Biochemist: A tryptophan stands out among the arginines and cysteines near the C-terminus of our target, a CGNR zinc finger domain-containing protein from Actinomycetes. Its sequence is MSGSAALDLVGTVTWRRADPTELLTGPADLARWLDACADLPDGVTVTPEILGRARDLREAVHRLATDRLAGRAFDPAALAVVNGTARGPGLTVQLDDHGTRRTGDADAVLAELARDAVAVLADRDTPLKECGRPACTRLYLDRSRGARRTWCGMDECGNRVKAAAYRARKKTITGS

The 64-residue starting minibinder is GYRGVAEPDGDILHVEIYDGDEQVNEFFVYDFESEEEIREIARDVEENPEEMYEMFIEEIRAQR

Co-folded model of the target and the binder:
């Protein structure tokens, strides 16, 4: 988890400095990825053309994020991709008795992802970081109050412990 | 005593443990059964930091 949908999209290529692995190998992979995103519509139709645009957006966001981390000026070609995608109509919002409902097609979803990337990259107050494990290359937002988070928290990165330990130990401690 | 700060990040929980102003440890909790469990553990880390730190660090050590 990277702290934004745009950075989560960047994470669909893993191990970028070692043996890069593409997680979005076809339109169905992207459709499943979109369905897993909490703030995006379910059941979005993804074509090969949409997949190609999503990958292009992903790589442009990755380039801009790494430019920011390195203190470099933003690459003009990557800016053009992100800004061009963000210019399109986004998701529409409806209010009902239970809150908000977002609707739109794949083009609107891509525009929304690009707008999320713009917001993330423009925000200098929330630290954008690369995982402290050199081979990982996952980017994330450090929203911790101390701003001292070092790792992305994925399987191989940082000290990790299952929630099951909490459930088992709390039963023992409380005696119930 | 210790102070705990817990910040949810999707399906993981980032935990920082402080002694005064010094961060003495950092780790992640994962594999939750629900979003409610994430919030419960986060609250317990902040309300009972010493107990939660001892429990989690013992389990992290055991996983080596």
């Amino acid at each position: 988890m990277s702290g934004s949908a745009a950075l989560d999209l960047v994470g669909t290529v893993t191990w970028r400095r070692a043996d890069p692995t593409e997680l979005l190998t076809g339109p169905a992979d992207l459709a499943r990825w979109l369905d897993a995103c909490a703030d995006l519509p379910d059941g979005v139709t993804v074509t090969p053309e949409i997949l190609g645009r999503a990958r292009d957006l992903r790589e442009a966001v990755h380039r801009l994020a790494t430019d920011r981390l390195a203190g470099r000026a933003f690459d003009p070609a990557a800016l053009a991709v992100v800004n061009g995608t963000a210019r399109g109509p986004g998701l529409t919002v409806q209010l009902d008795d239970h809150g908000t409902r977002r609707t739109g097609d794949a083009d609107a979803v891509l525009a929304e992802l690009a707008r999320d990337a713009v917001a993330v990259l423009a925000d200098r107050d929330t630290p954008l970081k690369e995982c402290g494990r050199p081979a990982c290359t996952r980017l994330y937002l450090d929203r911790s109050r101390g701003a001292r988070r070092t790792w992305c928290g994925m399987d191989e990165c940082g000290n990790r412990v299952k929630a099951a330990a909490y459930r088992a130990r709390k039963k023992t401690i409380t005696g119930s | 005593g210790y102070r705990g700060v817990a910040e949810p990040d999707g399906d993981i929980l980032h935990v920082e443990i402080y002694d005064g102003d010094e961060q003495v440890n950092e780790f992640f909790v994962y594999d939750f059964e629900s979003e409610e469990e994430i919030r419960e553990i986060a609250r317990d880390v902040e309300e009972n930091p010493e107990e939660m730190y001892e429990m989690f660090i013992e389990e992290i050590r055991a996983q080596r």

Structural biologist: Every structure and outcome here is computed by a prediction model, not measured. Changes are always in the binder, and residues numbered above 64 are the target's.

Biochemist: The first trial changes E to D at position 26 and Y to F at position 30, both in strand 3.

Structural biologist: It ranks about the same, so the start remains the baseline. Neither design is placed reliably on the target, leaving no contacts to compare.

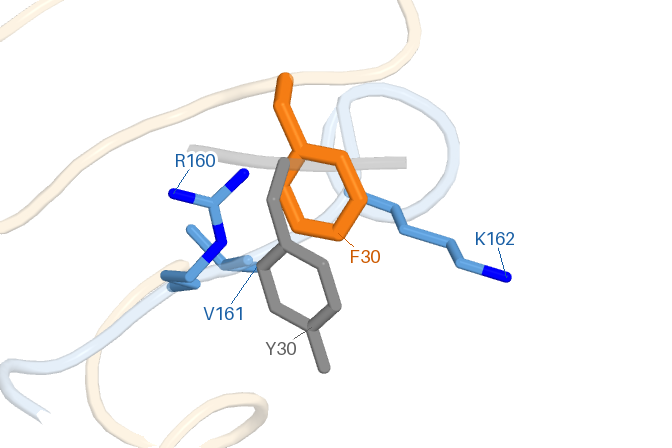
Y to F at position 30 near R160, V161 and K162, with the old side chain gray, the new orange and target residues blue. Here and below, any dashes link polar atoms that lie close in one sampled model; the text goes by what most predictions agree on, which may be fewer bonds.

Biochemist: What about V to E at position 5, in strand 1?

Structural biologist: That ranks better and becomes the baseline. The binder now has a defined placement, with E5 against R145. An acid plausibly suits this arginine-rich loop more than valine does.

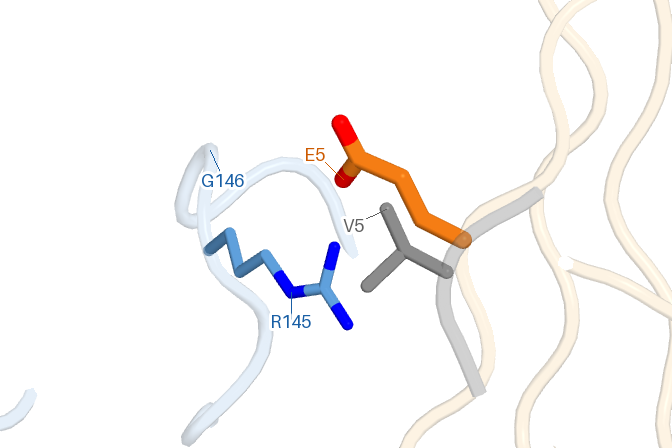
V to E at position 5, with R145 and G146.

Biochemist: E to K at position 26, with D to A at position 44 in helix 1?

Structural biologist: Worse, and the placement becomes uncertain. In the baseline, E26 hydrogen-bonds to T150's side chain and backbone, and D44 to Y166. Neither replacement can accept such bonds through its side chain, so either could be responsible.

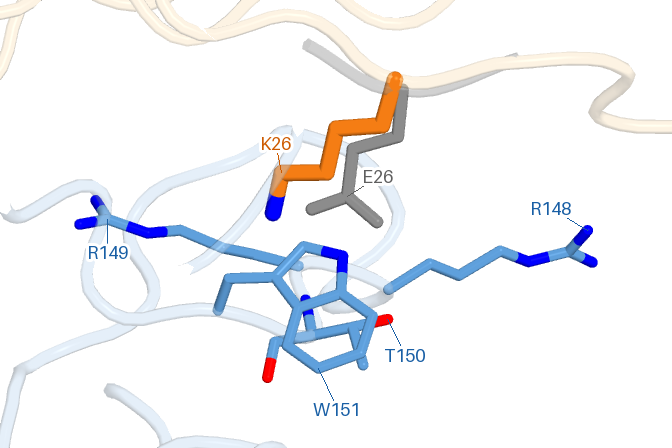
E to K at position 26, laid onto the earlier pose, with R148 through W151.

Biochemist: F to L at position 28, plus E to K at position 59 in helix 2?

Structural biologist: The pair ranks worse, with no dependable docking. F28 lies against R149, W151 and G153 while its backbone pairs with N159 and V161; E59 rests on V161 and A165. Losing the ring may matter, but so may the charge reversal.

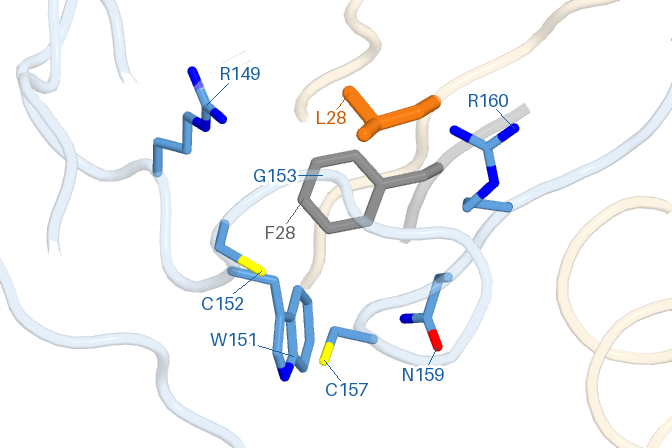
F to L at position 28, with R149, W151, G153 and N159.

Biochemist: D to V at position 9, with Y to F at position 30?

Structural biologist: This ranks worse, and the model cannot settle the binder. Valine cannot make D9's salt bridge to R149. Y30 lines R160 through K162, with backbone bonds to V161 and A163. Phenylalanine could in principle preserve those, so I suspect position 9, without proof.

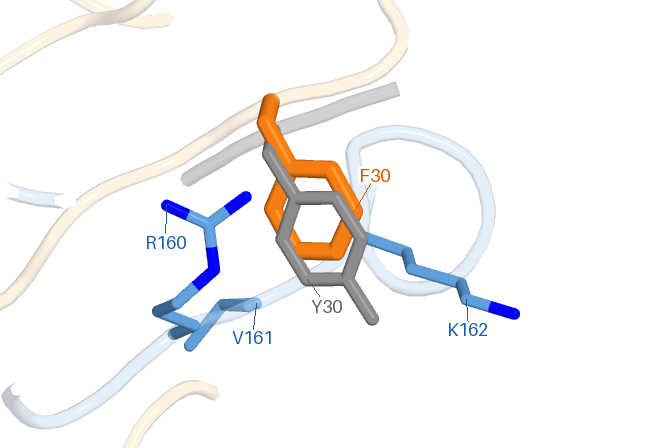
Y to F at position 30, with R160, V161 and K162.

Biochemist: D to E at position 21, in a loop, and F to M at position 28?

Structural biologist: They rank worse. M28 keeps the backbone pairing, W151 and G153, but loses R149, and E21 gives up a faint contact with R148. New hydrogen bonds appear elsewhere, while I12 leaves G153. A flexible chain may fill the site less well than a ring.

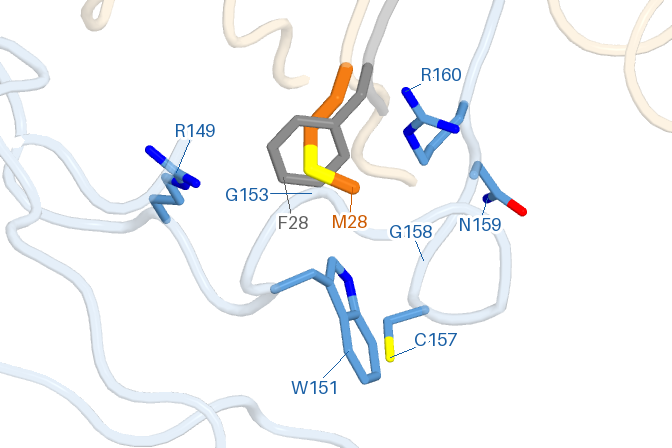
F to M at position 28, with R149, W151, G153 and N159.

Biochemist: M to L at position 55, in helix 2?

Structural biologist: The ranking holds level, so M55 stays. Leucine keeps the contacts with Y166 and R169 and adds A165. Either hydrophobic side chain seems to fit this target helix.

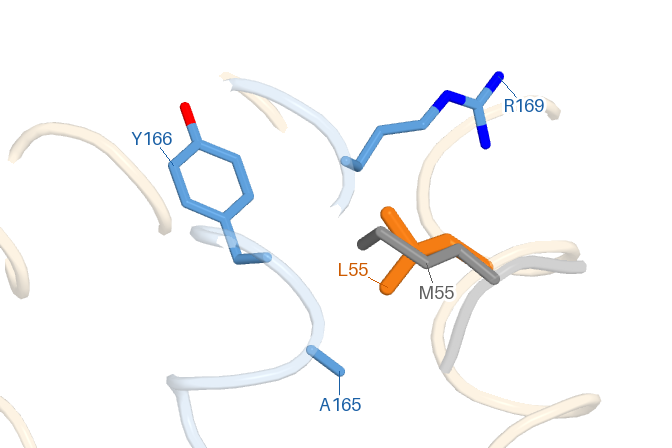
M to L at position 55, with A165, Y166 and R169.

Biochemist: And D to R at position 9, alone?

Structural biologist: It ranks worse. The R149 salt bridge disappears and R9 finds no lasting partner. The binder shifts, taking E5 off R145, E7 off R143 and I12 off G153. This isolates position 9 and suggests that its acid helps hold the binder against the basic loop.

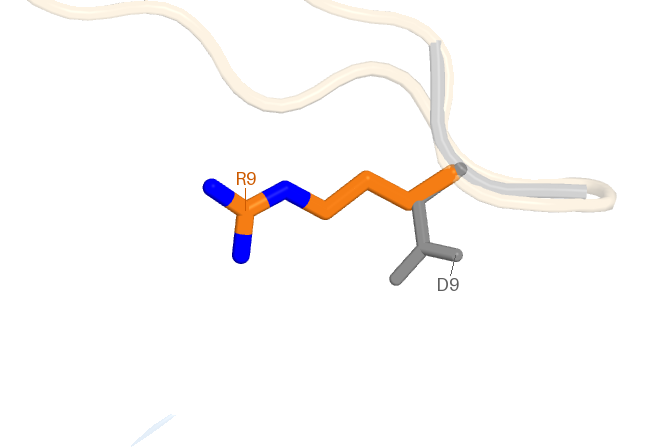
D to R at position 9, with the old binder laid onto the new pose and no target residue near enough to draw.

Biochemist: A to P at position 6, with E to R at position 46 in helix 1?

Structural biologist: That variant ranks worse and has no reliable placement. In the baseline, A6 grazes R145 and E46 forms a salt bridge with it. Arginine could repel R145, and proline could distort strand 1; the trial cannot separate them.

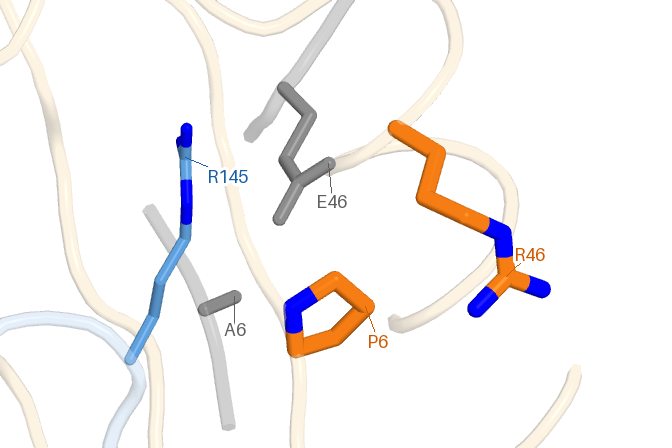
A to P at position 6 and E to R at position 46, with R145.

Biochemist: Q to Y at position 23, in strand 3?

Structural biologist: No real difference, so it is not kept. Tyrosine leans on R148, which glutamine only brushes, and hydrogen bonds appear to S144 and N159. Losses at R143, V161 and Y166 may offset these gains.

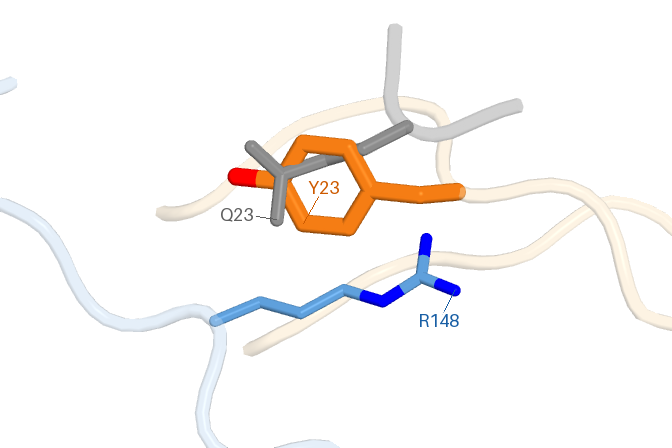
Q to Y at position 23, with R148.

Biochemist: F to Y at position 27, and M to V at position 52 in helix 2?

Structural biologist: It ranks about level, leaving the baseline as it is. Y27 keeps N159 but loses V161, while V52 meets Y166 as methionine does. Elsewhere, contacts form with R148 and E40 leaves Y166.

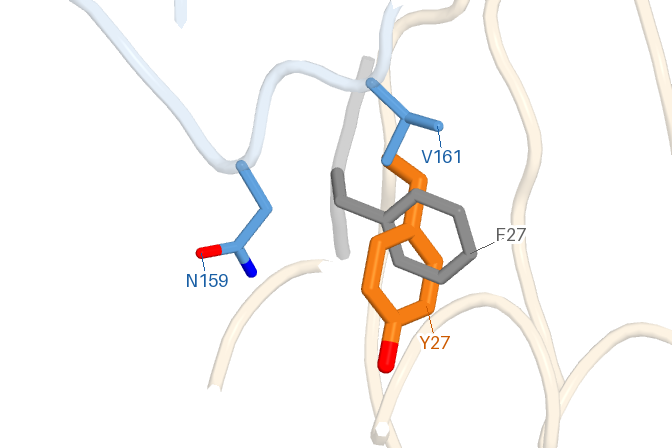
F to Y at position 27, with N159 and V161.

Biochemist: H to Y at position 14, in strand 2, with Q to M at position 23?

Structural biologist: Together they rank better, and both enter the baseline. Y14 keeps histidine's contact with R149 and adds S144, while F28 gains R160. M23, like glutamine, only skims R148. The larger ring at 14 is the likelier contributor, though it is not tested alone.

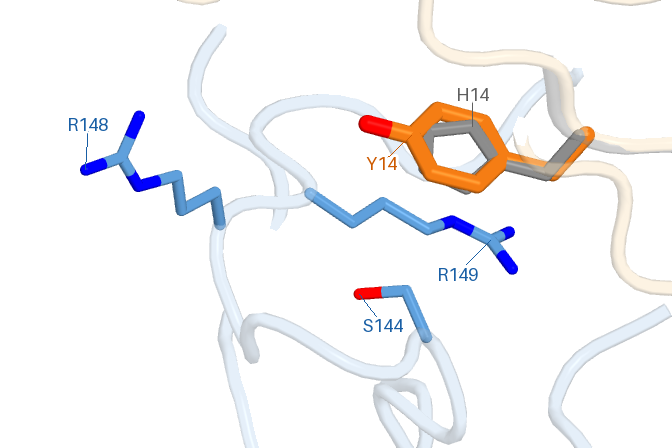
H to Y at position 14, with S144, R148 and R149.

Biochemist: E to K at position 26, this time with D to E at position 44?

Structural biologist: Far worse, with no trustworthy placement. Baseline E26 bonds to T150 and touches W151, while D44 bonds to Y166. Lysine is a poor substitute beside an already positive loop, and both variants carrying it lose their docking. Still, both also alter D44.

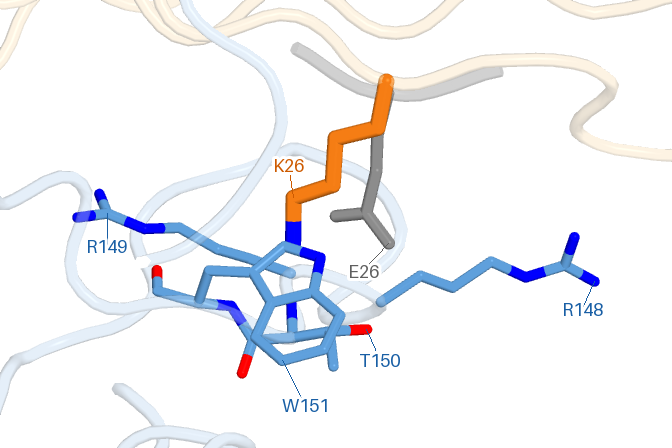
E to K at position 26, laid onto the earlier pose, with R148 through W151.

Biochemist: E to G at position 7, in strand 1?

Structural biologist: The design ranks worse. E7's contact with R143 goes, as does the E46 salt bridge to R145, although M23 settles against R148. Glycine removes a negative charge and may also loosen the strand.

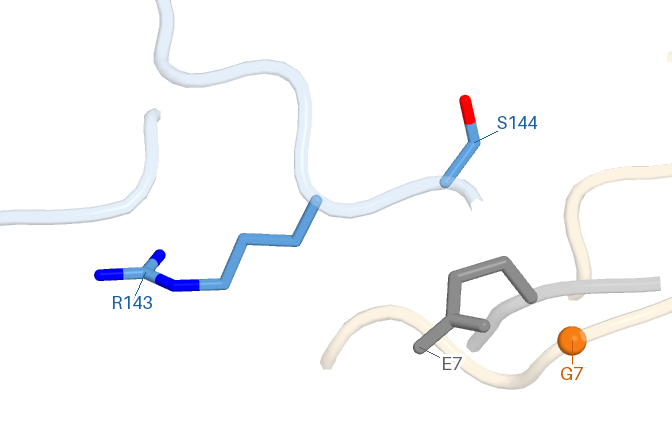
E to G at position 7, with R143 and S144.

Biochemist: E to W at position 26 and F to W at position 28?

Structural biologist: These rank far worse. W26 meets R133 and W151 but lacks the T150 bonds. W28 keeps W151 and the backbone pairing, yet loses R149, G153 and R160. The binder moves, breaking the D9 salt bridge, perhaps because the added bulk does not fit.

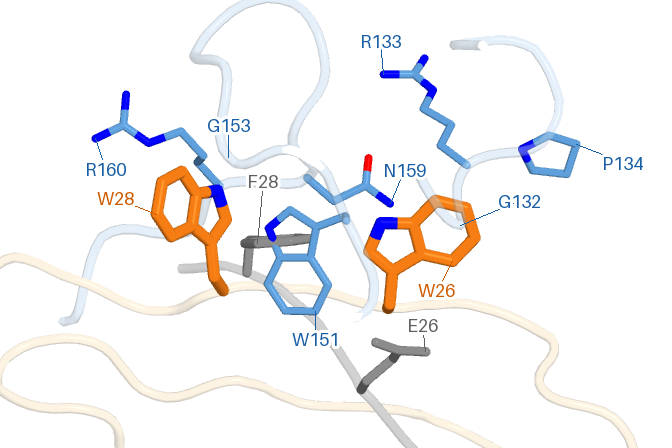
E to W at position 26 and F to W at position 28, with R133, W151, G153 and R160.

Biochemist: E to L at position 40, in helix 1?

Structural biologist: The rank is essentially unchanged, and E40 stays. Leucine still touches Y166, without glutamate's hydrogen bond to it or salt bridge to K170. D44 picks up K170, which may compensate.

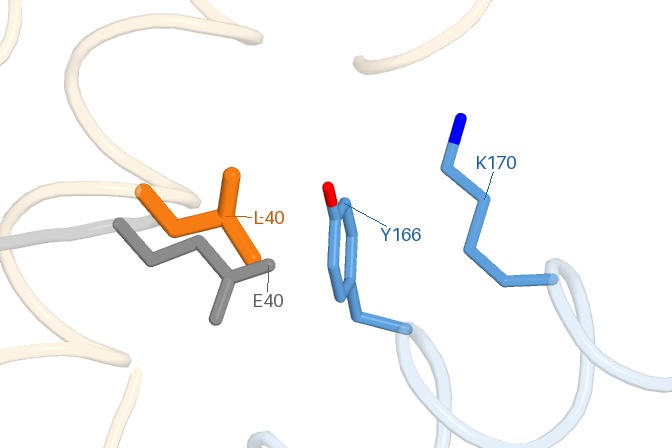
E to L at position 40, with Y166 and K170.

Biochemist: Y to L at position 18, in strand 2, and F to L at position 27?

Structural biologist: The combination ranks far better and becomes the baseline. The changed residues explain little directly: L18 only brushes R148, as tyrosine does, and L27 keeps N159 but loses V161. However, E5 and E16 now form salt bridges with R148. Smaller side chains may allow that rearrangement, but neither change can be credited alone.

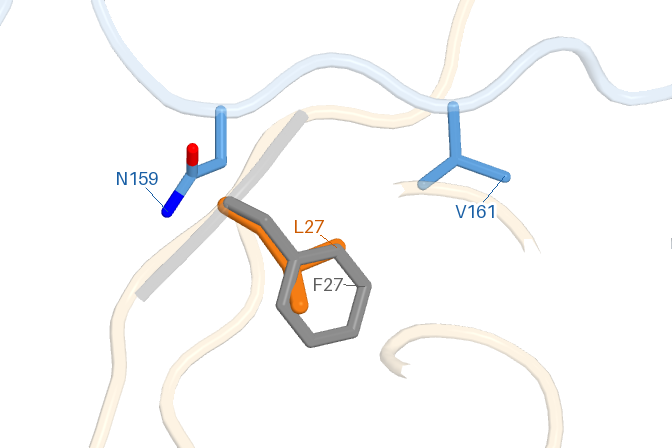
F to L at position 27, with N159 and V161.

Biochemist: D to E at position 9, with F to V at position 28?

Structural biologist: That ranks far worse. E9 retains the R149 salt bridge but loses a hydrogen bond to the target's G3 backbone. V28 keeps W151 and the backbone pairing while losing R149, C152 and G153. Valine is probably too small, though the longer acid may contribute.

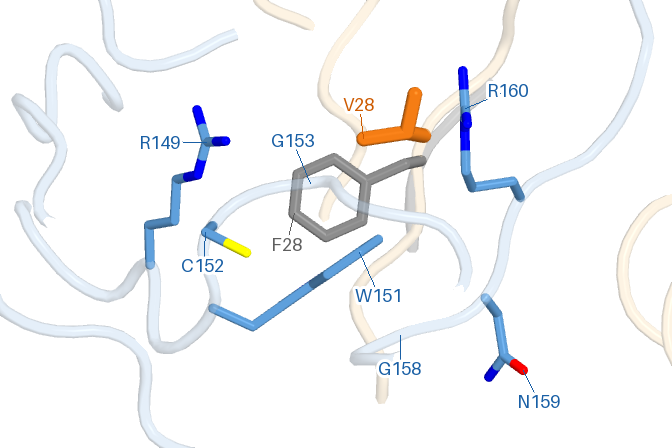
F to V at position 28, with R149, W151, C152 and G153.

Biochemist: Which design is best overall?

Structural biologist: The one carrying E5, Y14, L18, M23 and L27. It ranks far better than the start, with a confidently predicted interface. Its sequence is GYRGEAEPDGDILYVEILDGDEMVNELFVYDFESEEEIREIARDVEENPEEMYEMFIEEIRAQR

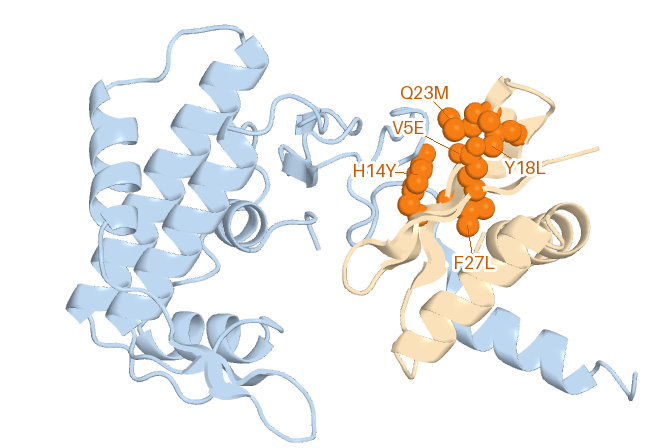
The final complex, with the target pale blue, the binder pale orange and side chains differing from the start as orange spheres.

Biochemist: So what does this target want from a binder?

Structural biologist: The predictions favor acids facing its basic loop: E5 and E16 at R148, E7 and E46 at R145, and D9 at R149, with Y14 lying across S144 and R149. Strand 3 pairs with the target's backbone through F28 and Y30, while E26 hydrogen-bonds to T150 and W151. Phenylalanine seems the best fit at 28, although every replacement comes with another change. Leucines at 18 and 27 are favored together.

Around Y166, the binder's helices supply hydrophobic I41, M52 and M55, plus D44, which also reaches K170. Positions 40, 52 and 55 tolerate the hydrophobic swaps tried. The predictions argue against arginine at 9 and glycine at 7 and, less directly, against positive charge at 26 or 46 and a smaller or bulkier side chain at 28.